# A helical minibinder against a DUF952 domain-containing protein

The target was a eukaryotic DUF952 domain-containing protein, and the sequence used may represent a single domain of it. Its partner was a designed minibinder of 67 residues.

Target sequence: MVFPTVSGEDAGRWAPTGLGDGTHAHSVPKRVFKLAIQEEVTAFNKSGKIESSLDATDGFIHLSDNVSARVVAKLFFTKATDLRLIELDAQKFEGPIQWIIGKMGDAQPDRKVLDRAKTTIHFLRSDGCVHVYGGVSTKWIVREEAVPLGADGVHIFPEWLDAM

Starting binder sequence: DEYREKLEEFLKEVEKKLGKYDSERADLLKEYLREQAAKYGGNITKEDFEDAISKFKYFVRFFLARQ

The site on the target combined helices, strands and loops. Leu54, Val71, Leu75 and Phe76 offered hydrophobic surface, while His62, Cys129 and His131 lay on strands, near the loop residue Met104. Charged groups included the acidic Glu40, Asp58 and Asp127 and the basic Lys74, Lys79 and Lys103. The binder met this surface with its second and third helices.

All structures and effects described here were computed, not measured, with each effect judged by comparing predicted interfaces. Every mutant carried a single swap and was compared with the template, meaning the best design up to that point.

## D51E

In the starting design, Asp51 on the binder's third helix formed a salt bridge with target Lys103. Lengthening it to glutamate was predicted to boost binding, and this mutant became the template.

Glu51 no longer made that salt bridge and lay near the similarly charged target Asp127, which would ordinarily be unfavorable. Elsewhere, binder Ser54 came into contact with target Met104. A small adjustment of the helix, or glutamate's greater helix propensity, may have helped, but the contacts of Glu51 itself did not explain the gain.

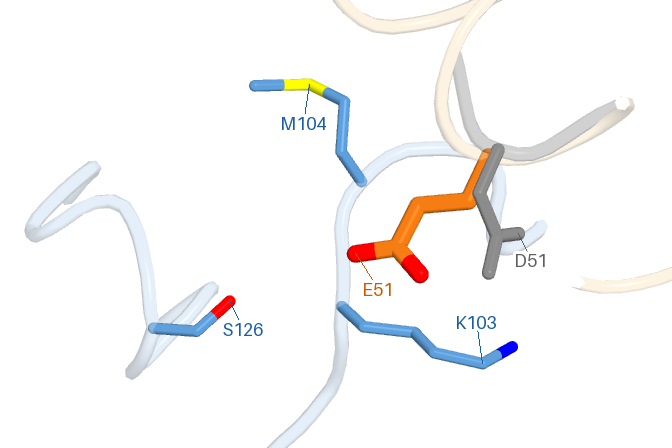
The D51E swap beside target Lys103, Met104 and Ser126, with the old side chain in gray, the new one in orange and target residues in blue. Each close-up shows one of several predicted models, with close polar atoms joined by dashes; the description keeps to bonds found in a majority of the models.

## I44S

Ile44 sat in a binder loop and had no consistent contact with the target. A swap to serine was predicted to be deleterious, so isoleucine stayed.

Ser44 was no more involved in the interface than its predecessor. The effect was therefore probably indirect: isoleucine may have supported the packing of the binder's own helices in a way that a small polar residue could not.

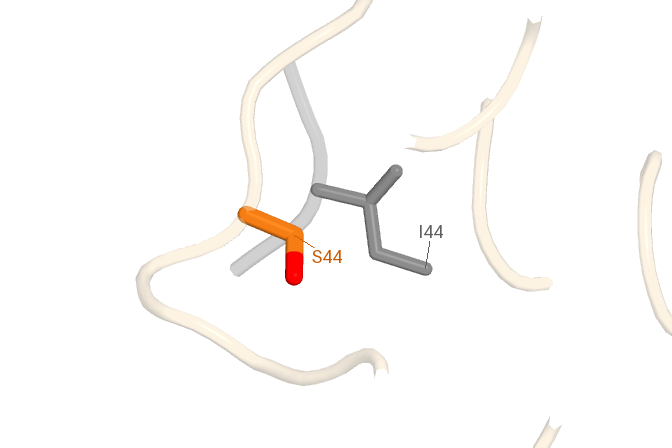
The I44S swap, with no target residue near enough to be drawn.

## K55E

Lys55, on the binder's third helix, rested against target Met104 and formed a salt bridge with target Asp127. Reversing its charge with glutamate was predicted to diminish binding sharply, and the mutant was set aside.

Both interactions disappeared, and the new carboxylate lay close to that of Asp127. Since binder Glu51 was already near the same aspartate, the likely cause was a cluster of negative charges where there had been an attraction.

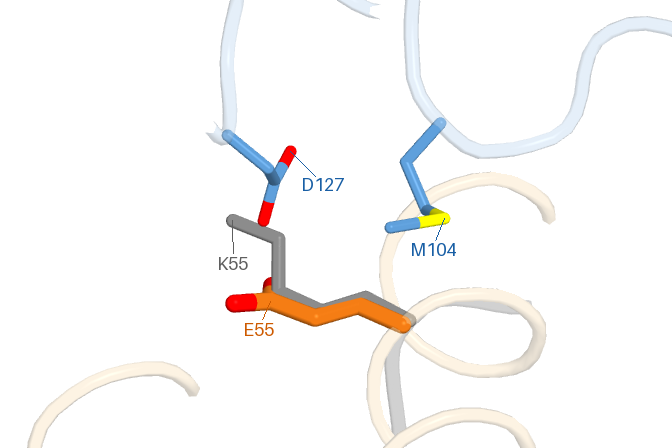
The K55E swap with target Met104 and Asp127.

## Y32F

From the binder's second helix, Tyr32 leaned on target Val71 and Leu75. The swap to phenylalanine, which removes only the hydroxyl, was predicted to be neutral. The template kept its tyrosine.

Phe32 touched the same residues, and binder Leu28 made a contact with target Lys74 that the template lacked. The ring apparently did the work at this hydrophobic patch, with little help from the hydroxyl.

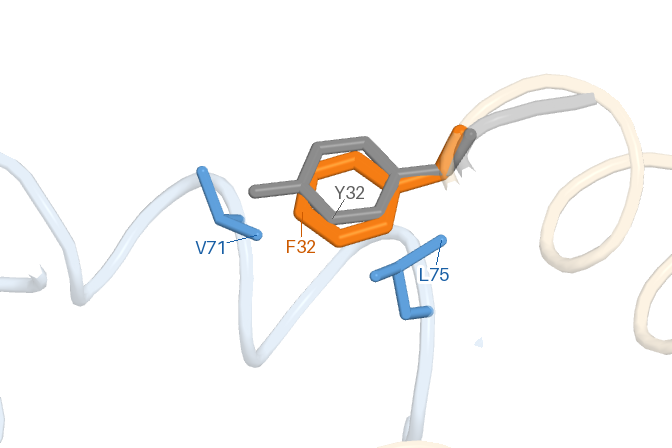
The Y32F swap with target Val71 and Leu75.

## R25F

Arg25, also on the binder's second helix, lay against Thr78 in a target loop. With phenylalanine in its place, binding was predicted to diminish, and the swap was not kept.

The ring engaged target Leu75 and Phe76 instead of Thr78. Binder Leu28 touched target Lys74, and binder Tyr32 and Glu51 gained hydrogen bonds to target Asp127 and Ser126, respectively, while binder Tyr58 lost contact with target Cys129. Such scattered changes suggested that the ring had nudged the binder into a less favorable fit, despite the new interactions.

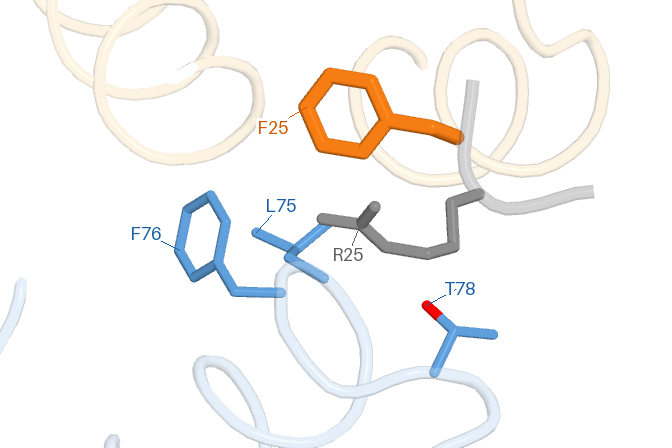
The R25F swap with target Leu75, Phe76 and Thr78.

## R61Y

On the binder's third helix, Arg61 formed a salt bridge with target Asp58. Tyrosine at this position was predicted to be strongly deleterious, and arginine was retained.

The mutant could not be placed reliably on the target, so its contacts were uncertain. Tyrosine has neither the positive charge nor the flexibility of arginine, and a plausible reading was that the pairing with Asp58 helped to fix the binder's position.

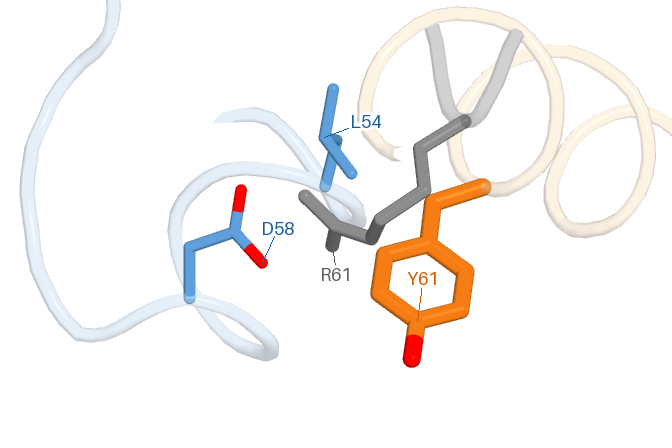
The R61Y swap, overlaid on the template's pose, with target Leu54 and Asp58.

## A65Y

Ala65, near the end of the binder's third helix, touched target Leu54. Enlarging it to tyrosine was predicted to leave binding essentially unchanged, so the template stood.

Tyr65 kept the Leu54 contact and added a hydrogen bond to target Ser53. There was evidently room for a ring, but an exposed hydrogen bond competes with water, which may be why it brought no clear benefit.

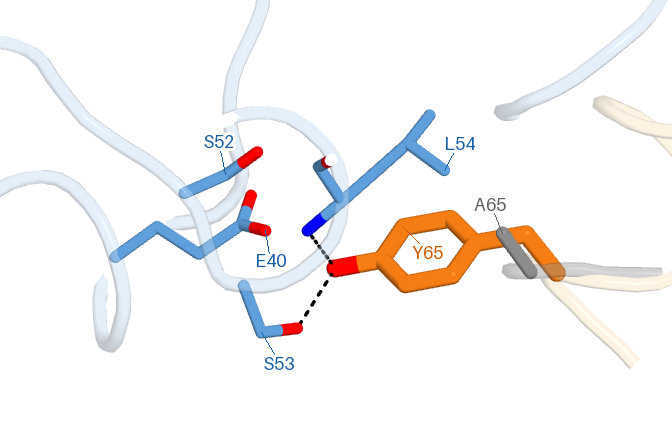
The A65Y swap with target Glu40, Ser52, Ser53 and Leu54.

## F62I

Phe62 of the binder's third helix made hydrophobic contact with target Leu54 and Phe76. Its replacement by isoleucine was predicted to be beneficial. The swap joined D51E in a new template.

Ile62 touched the same target residues, while binder Ala65 lost its contact with Leu54. With no new partner to account for the gain, shape was the likeliest explanation: a compact, branched side chain may have fitted this spot more comfortably than a broad, rigid ring.

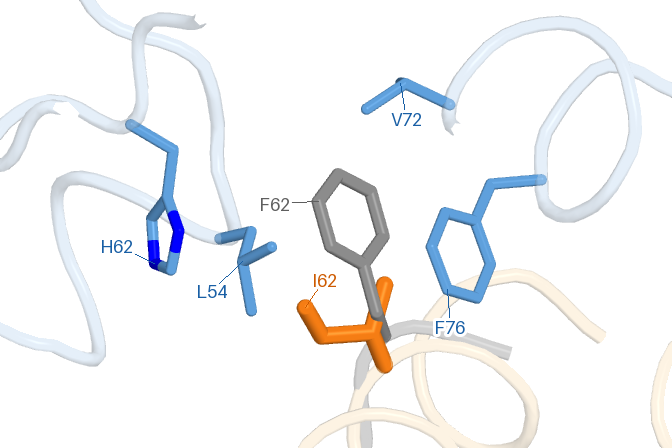
The F62I swap with target Leu54, His62, Val72 and Phe76.

## Y58E

Tyr58, on the binder's third helix, nestled among target His62, Met104, Cys129 and His131 and hydrogen-bonded to the histidines. A swap to glutamate was predicted to diminish binding and was not carried forward.

Of these partners, Glu58 retained only Met104, and its charge came near target Asp58. Binder Ser54 also lost touch with Met104. The mutant probably suffered both from losing the ring's broad contact surface and from repulsion between the carboxylates.

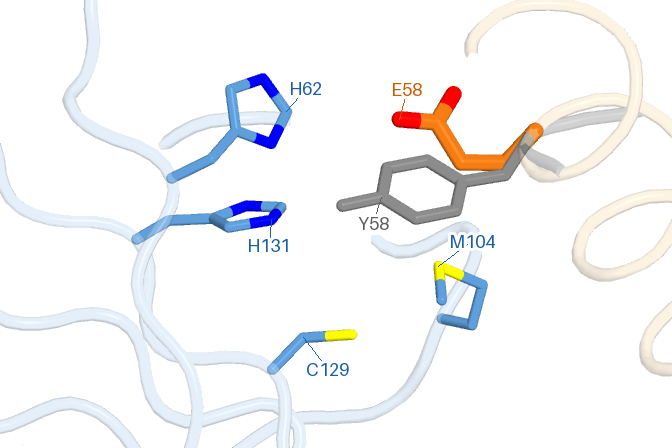
The Y58E swap with target His62, Met104, Cys129 and His131.

## K55H

The template's Lys55 still contacted target Met104 and paired with target Asp127. Histidine here was predicted to be deleterious, leaving lysine in place.

His55 preserved the Met104 contact but made no salt bridge. Histidine is mostly uncharged at neutral pH, and it is also shorter and less flexible than lysine. Its ring may have been a poor substitute for the long chain as well as for the charged tip.

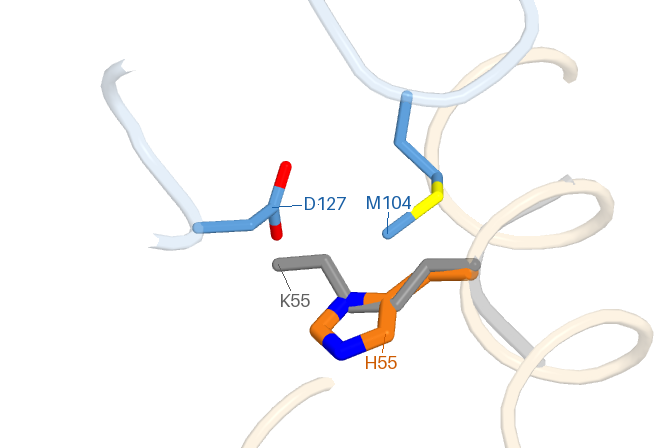
The K55H swap with target Met104 and Asp127.

## Y58F

Binder Tyr58 combined ring contacts at target His62, Met104, Cys129 and His131 with hydrogen bonds to the histidines. Removing its hydroxyl by a swap to phenylalanine had no appreciable predicted effect on binding, and the template was unchanged.

Phe58 gave up the hydrogen bonds and the Cys129 contact but stayed against His62, Met104 and His131. Taken with Y58E, this suggested that the aromatic ring supplied most of the value of the position.

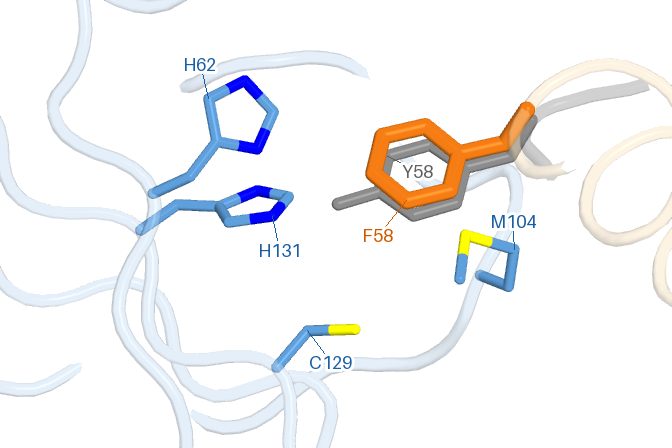
The Y58F swap with target His62, Met104, Cys129 and His131.

## Y32V

The ring of binder Tyr32 spanned target Val71 and Leu75. Shrinking it to valine was predicted to diminish binding severely, and the mutant was discarded.

Val32 reached Leu75 but not Val71. Because phenylalanine had been tolerated, the loss pointed to size and reach: hydrophobic character alone did not seem sufficient. Valine's modest helix propensity may have added to the cost.

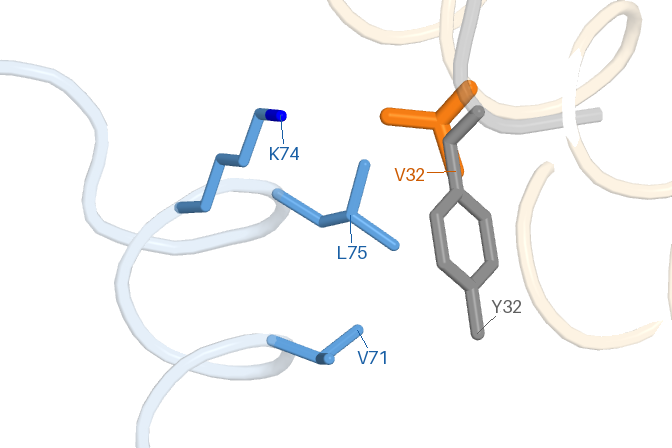
The Y32V swap with target Val71, Lys74 and Leu75.

## E24R

Glu24, on the binder's second helix, formed a salt bridge with Lys79 in a target loop. The charge reversal to arginine was predicted to be neutral, and glutamate remained in the template.

Arg24 lost the salt bridge and settled against target Thr78 instead. The original ion pair may have been exposed enough to contribute little, or the new contact may have compensated for it. Unlike K55E, this reversal did not leave the side chain beside a target group of the same charge.

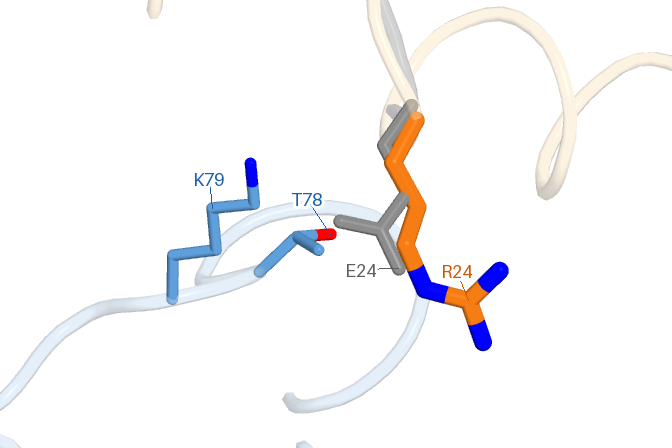
The E24R swap with target Thr78 and Lys79.

## S54H

Ser54, on the binder's third helix, touched target Met104. A swap to the bulkier histidine was predicted neither to boost nor to diminish binding, and it was not adopted.

His54 contacted both Met104 and the adjacent Gly105, and binder Glu24 picked up a contact with target Thr78. The position seemed to have space to spare beside this loop, although filling it offered no evident advantage.

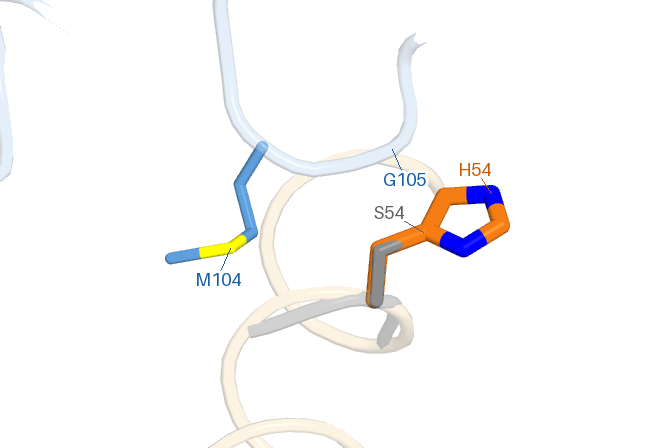
The S54H swap with target Met104 and Gly105.

## K55M

Binder Lys55 offered its aliphatic chain to target Met104 and its charge to target Asp127. Methionine, similarly slender but uncharged, was predicted to be a neutral replacement, so the template again kept lysine.

Met55 held the Met104 contact without a salt bridge, and binder Glu51 came to rest against target Lys103. A positive charge was thus not indispensable in the models. Histidine had also retained Met104 yet fared worse, so methionine's flexible, hydrophobic chain may have fitted well enough to offset the missing ion pair.

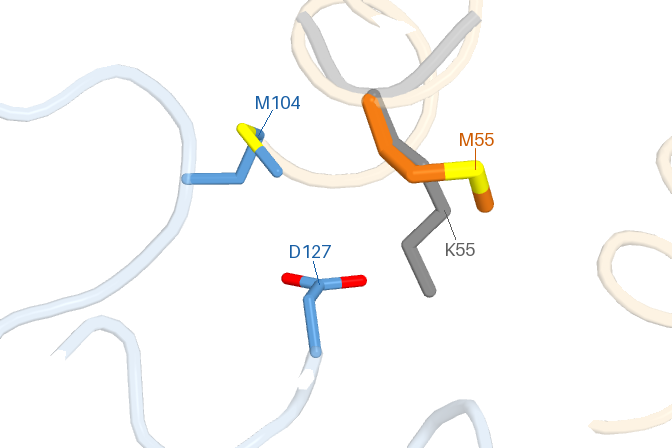
The K55M swap with target Met104 and Asp127.

## F63Y

Phe63, on the binder's third helix, lay against target Phe76. Adding a hydroxyl by a swap to tyrosine was predicted to make little difference to binding, and phenylalanine stayed.

Tyr63 only grazed Phe76. That this contact could loosen without a clear penalty suggested that it was a marginal part of the interface.

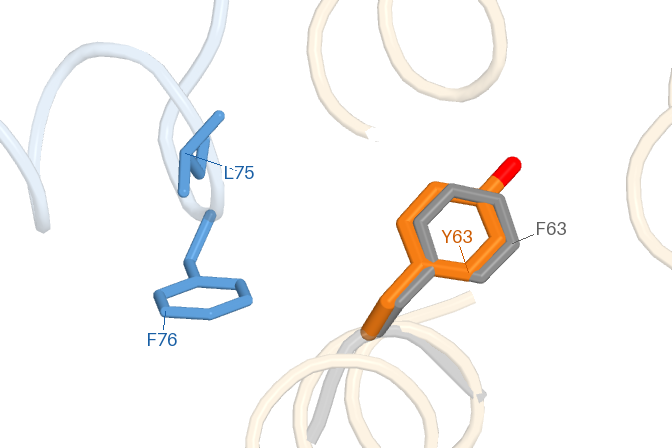
The F63Y swap with target Leu75 and Phe76.

## E51I

Binder Glu51, introduced earlier on the third helix, sat near the negative charge of target Asp127. Exchanging it for isoleucine was predicted to be highly deleterious, and glutamate was preserved.

No dependable arrangement of the complex emerged, so the cause could not be traced to particular contacts. Removing an apparent repulsion had clearly not sufficed. Aspartate and glutamate had both supported a defined interface, hinting that the polar surroundings of target Lys103 and Ser126 were ill suited to a branched hydrophobic residue.

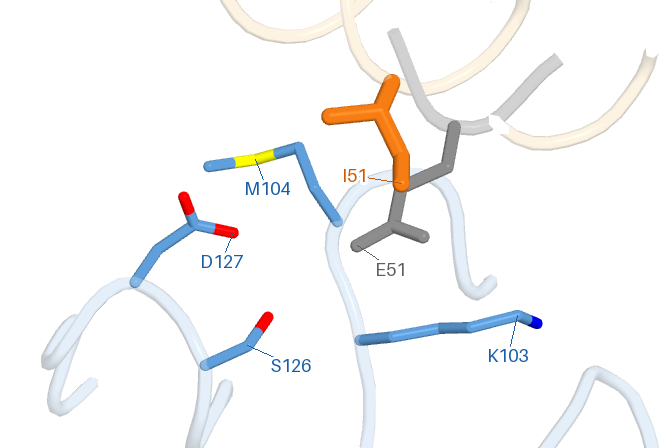
The E51I swap, overlaid on the template's pose, with target Lys103, Met104, Ser126 and Asp127.

## K55R

Lys55 of the binder linked target Met104, through nonpolar contact, and target Asp127, through a salt bridge. Arginine in its place was predicted to boost binding, and the swap entered the template alongside D51E and F62I.

Arg55 kept the salt bridge but not the Met104 contact. Its longer reach and flat guanidinium group may have paired better with the carboxylate. Across the position, long, flexible side chains had fared best, with histidine behind them and glutamate far behind.

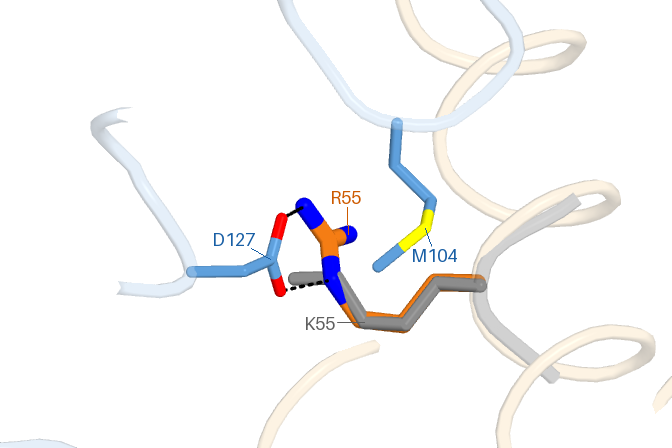
The K55R swap with target Met104 and Asp127.

## S54A

Binder Ser54 remained in contact with target Met104. Trimming it to alanine was predicted to be neutral, and the template retained serine.

Ala54 made the same contact, implying that the hydroxyl was dispensable. With histidine also tolerated, the position appeared fairly indifferent to size and polarity.

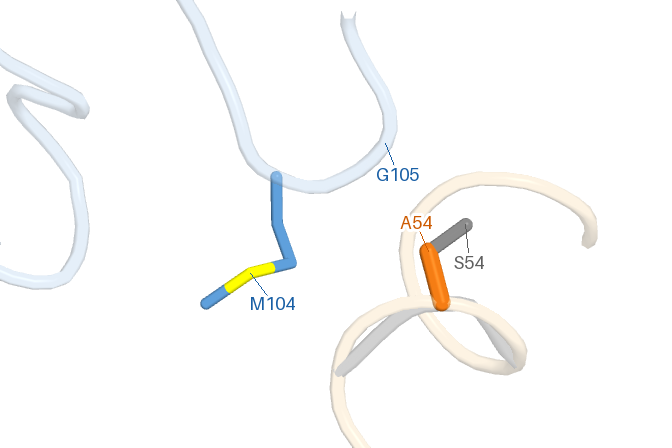
The S54A swap with target Met104 and Gly105.

## The resulting design

The best design overall carried D51E, K55R and F62I. It was predicted to bind far better than the starting design, and its interface was modelled with confidence. Each retained swap preserved the charge or hydrophobicity of the original residue while changing its length or shape.

Final binder sequence: DEYREKLEEFLKEVEKKLGKYDSERADLLKEYLREQAAKYGGNITKEDFEEAISRFKYFVRIFLARQ

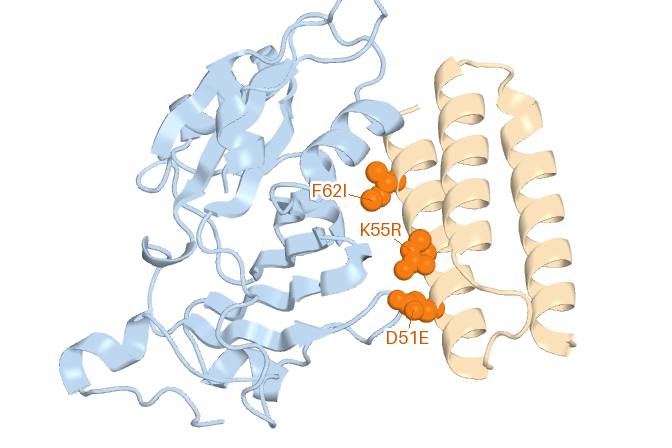
The whole final complex, with the target in pale blue, the binder in pale orange and the side chains that differ from the start as orange spheres.

## What the predictions favored at this site

The predictions favored aromatic rings at binder position 32, across target Val71 and Leu75, and at binder position 58, against target His62, Met104 and His131. Tyrosine and phenylalanine served about equally at both. At binder position 62, facing target Leu54 and Phe76, isoleucine was preferred to phenylalanine. Binder Leu28, Phe59 and Arg66 also contacted the target's stretch from Lys74 to Phe77, but they were never varied.

The target's aspartates were best met by arginine, at binder position 55 for Asp127 and position 61 for Asp58, although methionine matched lysine at 55. Glutamate was the favored residue at binder position 51, despite its nearness to Asp127. Binder positions 24, 54, 63 and 65 tolerated the swaps tried without gaining from them.

The changes to avoid, according to the models, were a negative charge at binder position 55 or 58, histidine at 55, a small side chain at 32, isoleucine at 51, and an aromatic ring in place of Arg25 or Arg61. The predictions also favored keeping binder Ile44, even though it lay outside the interface.